# Side-chain swaps in a minibinder for a YqcC-like protein

The target was a YqcC-like domain-containing protein from Alteromonas halophila.

Target sequence: MAGAGNTVSQQVQQLLAQLEAELKKQGEWATISPHPSQLASQAPFAVDTLTFCEWLQFIFLPKLSALVEQGQPLPPMAIAPAAEVYLPQQLEQGAEEVIAVLVKLDAMANNA

Starting binder: SNELKAYRLLVTAKLNGVEFKQVANVEAYSVEEAKEKIKELWREAYLKTGYKDFSIEAELLEEGPAEEFEDYEENYI

Predicted starting complex, target first:
């Protein structure tokens, strides 16, 4: 049970760990990083250079983790709806589990 | 007004009836230019990857000096 020791920061970190675990479970956790030019895409979710799972692993997770470690608030976001559009193109199963974590992260970001 | 600045924008896309949001950081000479830059980038990206039914809006969250832009360039979420 989440107790008195779980701050917003700790809850976000737990959700990020769950997201990583779910990506690994689905076989979507890469050991080789995409080329820097792919990571520098300014397209939405790097849709032109990365799969959505790659965007989560190499862009989203590191950025949110850094914000939390720096004591910065999460930006307003609605990532779970994007996952509903993009994940069915990539995952045979387990999209719902990934989306559920993202719903909670969106709620944490927008409940400020 | 001719000064290059960094702009943090909340970009809302509606794609196939689904609305989602992402923060983007843009260098520009005005907030109006920054908004148009990111809207064009997203429109082009969606068209190039085969999406047709979308709309994009941008809202200013914050702005700052361009000399600090390196930090802004890596803040897409």
């Amino acid at each position: 049970m989440a107790g008195a020791g779980n701050t917003v920061s700790q809850q976000v970190q737990q959700l990020l760990a769950q997201l990583e675990a779910e990506l690994k479970k689905q076989g979507e956790w890469a050991t080789i990083s995409p080329h820097p030019s792919q990571l520098a895409s300014q397209a939405p979710f790097a849709v032109d250079t990365l799969t959505f799972c790659e965007w989560l692993q190499f862009i989203f997770l590191p950025k949110l983790s850094a914000l939390v470690e720096q004591g910065q608030p999460l930006p307003p976001m609605a990532i779970a709806p994007a996952a509903e559009v993009y994940l069915p193109q990539q995952l045979e199963q387990g999209a719902e589990e990934v989306i559920a974590v993202l719903v909670k992260l969106d709620a944490m970001a927008n409940n400020a | 007004s001719n000064e290059l600045k960094a702009y943090r924008l909340l970009v809302t896309a509606k794609l196939n009836g689904v609305e989602f949001k992402q923060v983007a950081n843009v260098e520009a000479y005005s907030v109006e230019e920054a908004k148009e830059k990111i809207k064009e980038l997203w429109r082009e990206a969606y068209l190039k990857t085969g999406y047709k039914d979308f709309s994009i809006e941008a809202e200013l969250l914050e702005e700052g000096p361009a000399e600090e832009f390196e930090d802004y360039e890596e803040n897409y979420i």

All structures and binding outcomes here were predicted by computer, and none was measured.

Step 1. The swaps F20->Y + Y46->E were flagged as probably binding far more loosely than the starting design, which remained the template. Binder F20 had rested against target F45, P81 and A82, while binder Y46 had touched target P44 and hydrogen-bonded to Y86. The variant could not be placed reliably. A hydroxyl in a nonpolar patch, or a carboxylate replacing a ring, may have been costly.

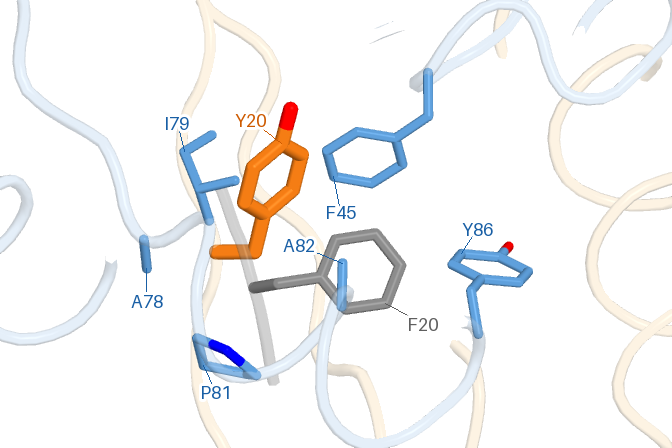
F20->Y near target F45, P81 and A82, with the old side chain gray, the new one orange and target residues blue. Here and below, any dashes link polar atoms that lie close in one sampled model; only those that persist from model to model count as bonds in the text.

Step 2. The N25->S + W42->M change seemed to hurt predicted binding and was dropped. Binder N25 had only grazed target Q42, but binder W42 had lain against target P44. Aromatic rings pair well with proline, so losing the indole was the likelier cause, though no dependable pose emerged to confirm it.

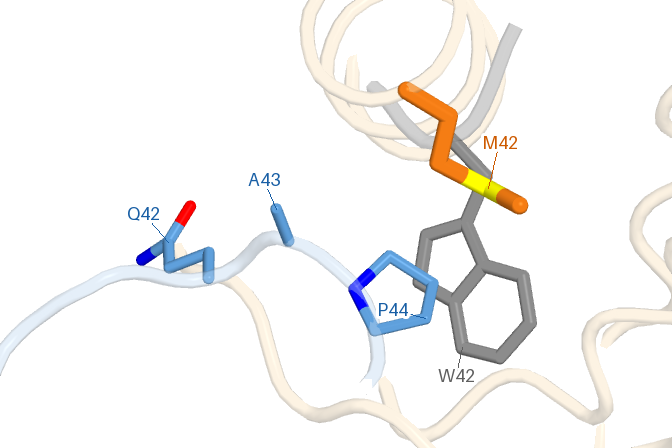
W42->M beside target Q42, A43 and P44.

Step 3. Computed affinity after I38->L + L41->P was reduced, and the template stood. Binder I38 had made no lasting target contact, whereas binder L41 had met target Q42. The new binding geometry was uncertain, but proline, lacking a backbone NH, could have distorted the binder's first helix.

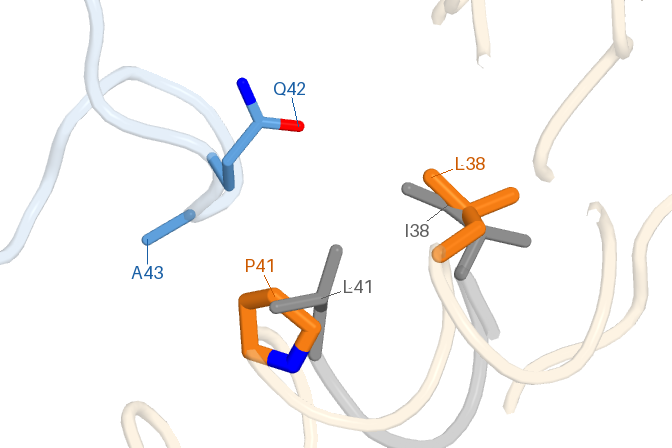
I38->L + L41->P near target Q42 and A43.

Step 4. The F20->M + Q22->Y variant was predicted to bind worse and was set aside. Both original binder residues had touched target F45, and Q22 had also hydrogen-bonded to its backbone. A bulky tyrosine may have been unable to reproduce that bond, but no trustworthy complex was obtained.

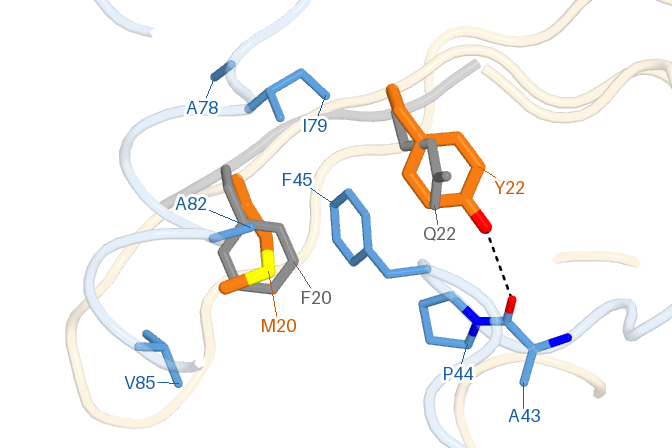
F20->M + Q22->Y around target P44, F45 and A82.

Step 5. Engineered into the template, E19->N + K21->R loosened modelled binding and was not kept. Binder E19 had merely brushed target P81. Binder K21 had lain along target M77 and A78, sharing a backbone hydrogen bond with A78. Arginine preserves both charge and backbone, and with the pose unresolved the loss went unexplained.

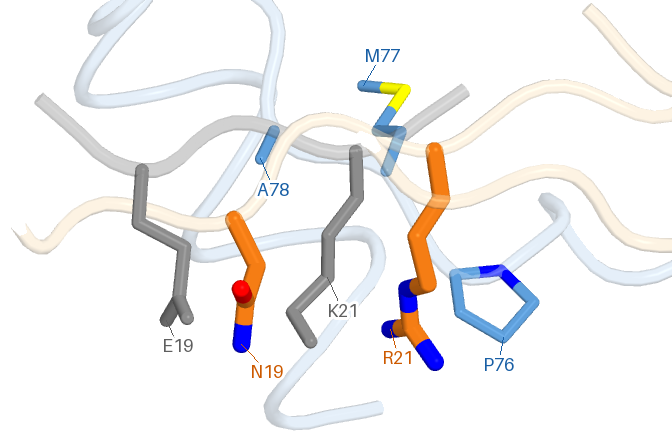
E19->N + K21->R near target P76, M77 and A78.

Step 6. V18->Y + K21->L was flagged as probably far tighter and became the template. Binder Y18 kept valine's contacts with target P81 and V85 and reached E84 too, plausibly because its ring covered more of that helix. Binder L21 made only glancing contacts and lost the backbone bond to target A78. Elsewhere, binder L15 met target V85, binder N25 and W42 gained hydrogen bonds to target Q42, and binder L10 left target P76. Neither swap was tested alone.

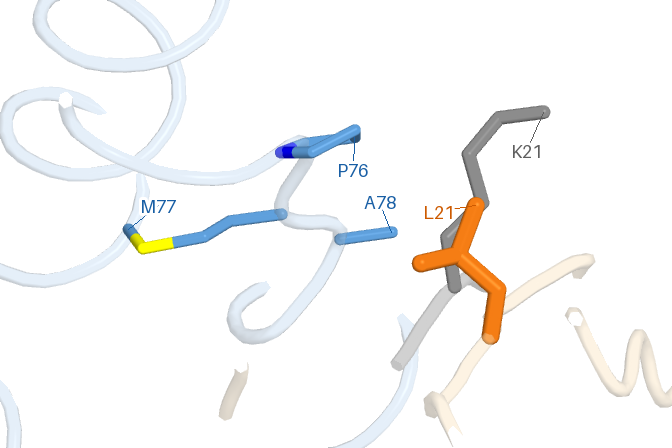
K21->L beside target P76, M77 and A78.

Step 7. The F20->M + L21->K change seemed to help predicted binding and was carried forward. Binder M20 retained target F45, P81 and A82 and traded A78 for V85, perhaps because a flexible chain could follow the nonpolar surface. Binder K21 recovered its contacts with target M77 and A78, including the backbone bond. Binder L10 and V23 settled against target P76, while the new bonds to target Q42 disappeared. Methionine's success here suggested that Q22->Y had been the liability in step 4.

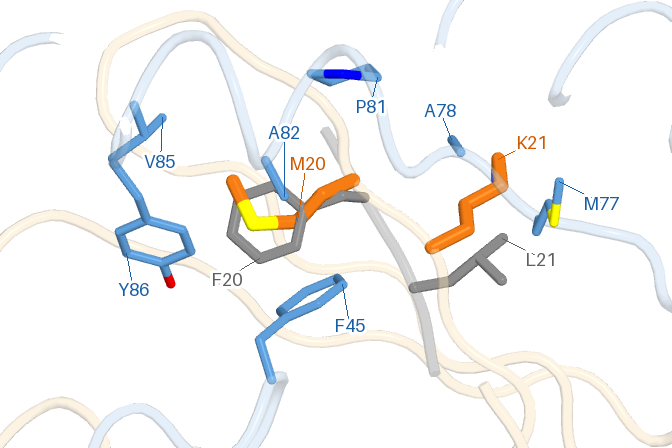
F20->M + L21->K among target F45, M77, A78, P81 and V85.

Step 8. Computed affinity after W42->L + N75->E was greatly reduced, so both were discarded. Binder N75 had only skirted target Q42 and K63, whereas binder W42 had covered target P44. The variant found no convincing pose. As in step 2, removing the ring at binder position 42 was the suspected cause.

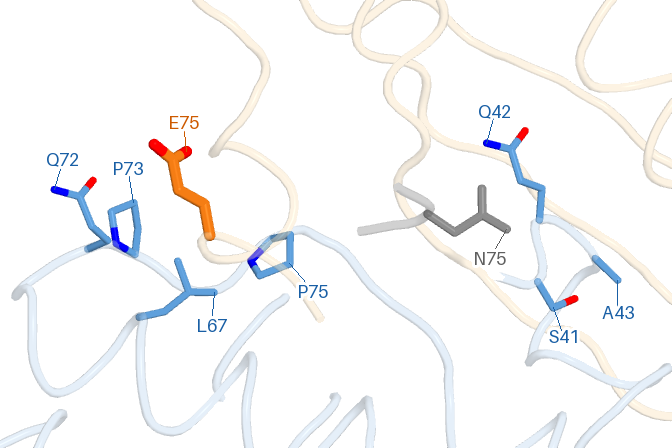
N75->E laid onto the earlier design's pose, near target Q42, L67 and P75.

Step 9. For the A45->K + E74->D variant, the interface was predicted to bind far worse, leaving the template unchanged. Binder A45 had nestled against target A43 and P44, while binder E74 had scarcely reached target K63. No reliable placement was found, and a long, charged lysine may not have fitted where a methyl group had sufficed.

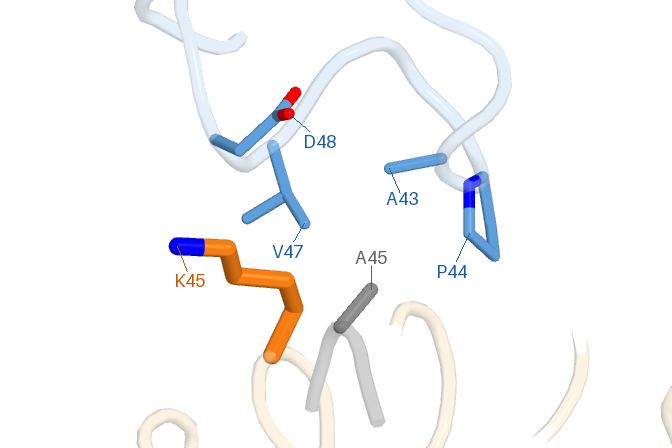
A45->K near target A43, P44, V47 and D48.

Step 10. Introduced into the template, K21->L + Y46->M sharply loosened modelled binding and was rejected. Binder L21 kept lysine's contacts and backbone bond this time, and added target P76. Binder M46, however, lost tyrosine's contact with target P44 and its hydrogen bond to Y86. Since L21 had been part of an earlier gain, the missing tyrosine was the more plausible cause.

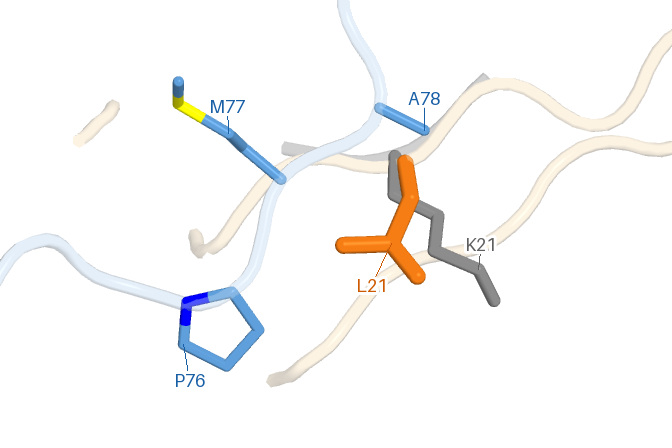
K21->L against target P76, M77 and A78.

Step 11. Y18->V + W42->Y was flagged as probably far looser and was not adopted. Binder V18 still touched target P81 and V85 but no longer E84, while binder Y42 met target P44 as tryptophan had. Binder V23 also lost target P76, and binder Y46 its bond to target Y86. Reduced coverage of the target helix may have contributed.

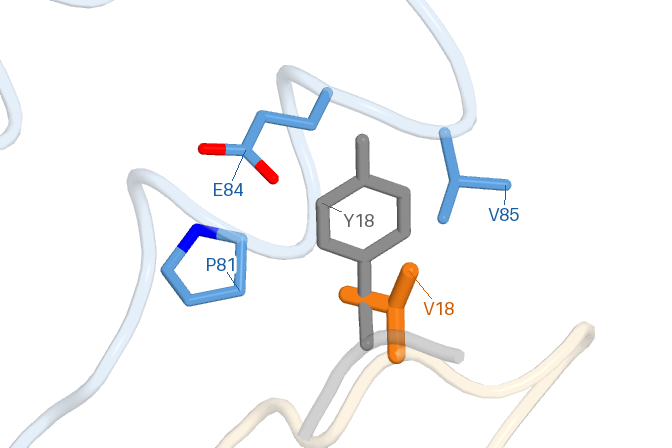
Y18->V facing target P81, E84 and V85.

Step 12. The Y18->T + L61->F change seemed to hurt predicted binding, and the template was retained. Binder F61 touched target P76 just as leucine had. Binder T18, short and polar, only skimmed the target P81, E84 and V85 that tyrosine had covered, again suggesting a need for reach. Binder Y46 also lost its bond to target Y86.

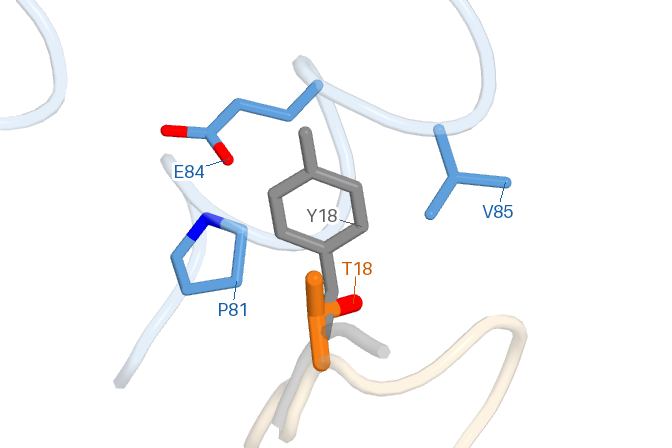
Y18->T facing target P81, E84 and V85.

Step 13. Computed affinity after W42->Y + Y76->S was improved, giving a new template. Binder Y42 kept a ring against target P44, and binder S76, like the tyrosine before it, stayed peripheral. Binder I77 exchanged target K63 for W55, a more hydrophobic partner. These shifts did not clearly explain the gain, which came even though binder Y46 lost its bond to target Y86. That bond thus appeared dispensable, and Y18->V the likelier fault in step 11.

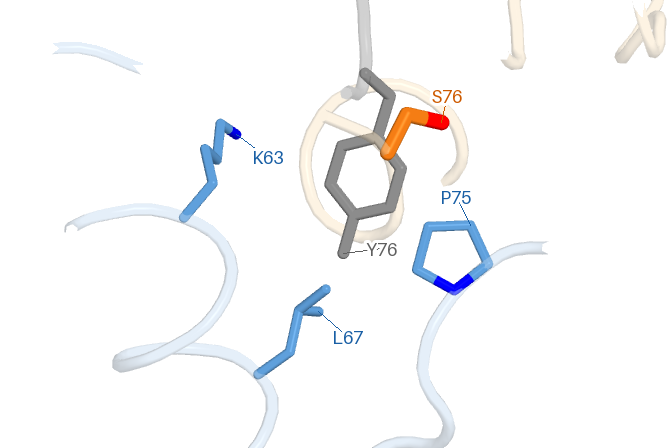
Y76->S near target K63, L67 and P75.

Step 14. The Y18->V + T49->Q variant was predicted to bind worse and was dropped. Binder V18 held only target P81, giving up E84 and V85. Binder Q49 kept target V47 but lost D48, and binder Y51 no longer leaned on target Y86. Either swap could have thinned the interface.

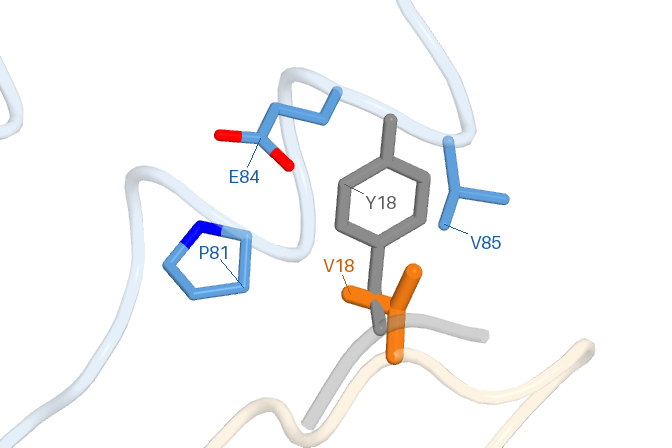
Y18->V opposite target P81, E84 and V85.

Step 15. Built into the template, E19->F + M20->H greatly loosened modelled binding and was not retained. Binder E19 had been marginal, but binder M20 had nestled among target F45, P81, A82 and V85. The variant's pose was uncertain. Polar histidine probably suited this nonpolar patch poorly, echoing the hydroxyl of step 1.

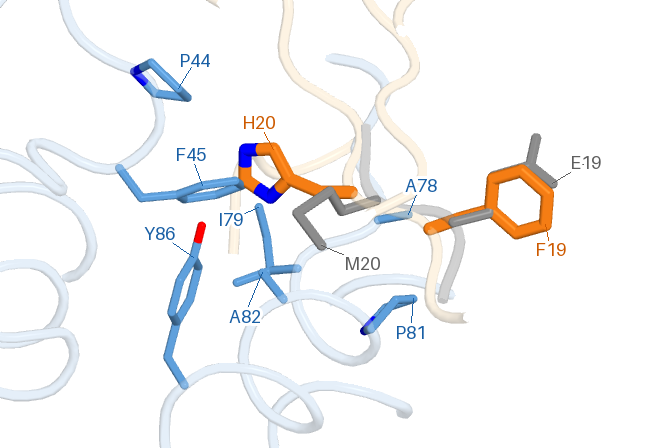
E19->F + M20->H laid onto the earlier design's pose, near target F45, P81 and A82.

Step 16. L41->I + E74->K was flagged as probably indistinguishable from the template, which stayed in place. Binder I41 touched target Q42 as leucine had. Binder residue 74 only grazed target K63 and L67 with either charge, which may explain why the reversal was tolerated.

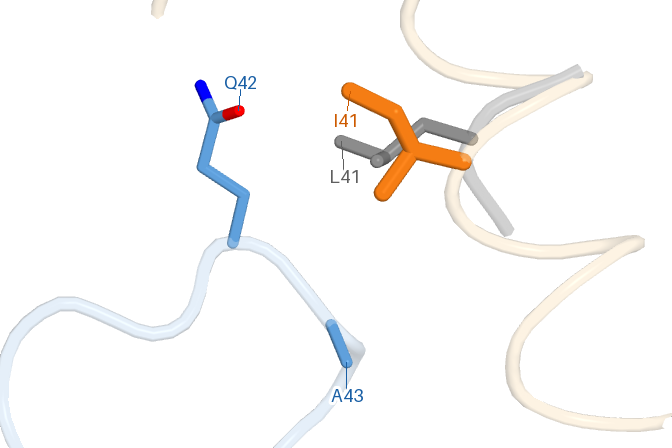
L41->I beside target Q42 and A43.

The best design came from step 13 and carried V18->Y + F20->M + W42->Y + Y76->S. It was predicted to bind far better than the start, with a confidently modelled interface.

Final binder: SNELKAYRLLVTAKLNGYEMKQVANVEAYSVEEAKEKIKELYREAYLKTGYKDFSIEAELLEEGPAEEFEDYEENSI

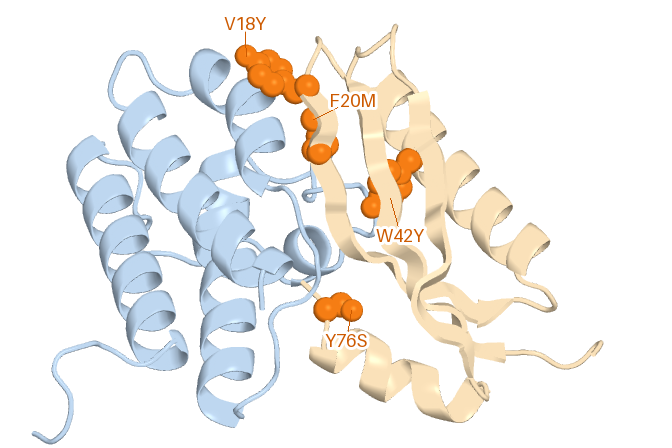
The final complex, with the target pale blue, the binder pale orange and side chains that differ from the start as orange spheres.

Because swaps came in pairs, each preference remained an inference. On the binder's second strand, the predictions favored a large aromatic at 18 across target P81, E84 and V85, and methionine or phenylalanine at 20 against target F45, P81 and A82. They also favored keeping binder K21, backbone-bonded to target A78, and Q22 beside target F45.

On the binder's first helix, they favored aromatic rings at 42 and 46 against target P44, a small residue at 45, and leucine or isoleucine at 41. Binder L10 and V23 against target P76, and I77 against target W55, F60, L64 and P75, supplied further hydrophobic contact, although those positions were never varied. The predictions counted against small residues at binder position 18, polar groups at 20, proline at 41, a long charged chain at 45, and loss of the ring at 42 or 46.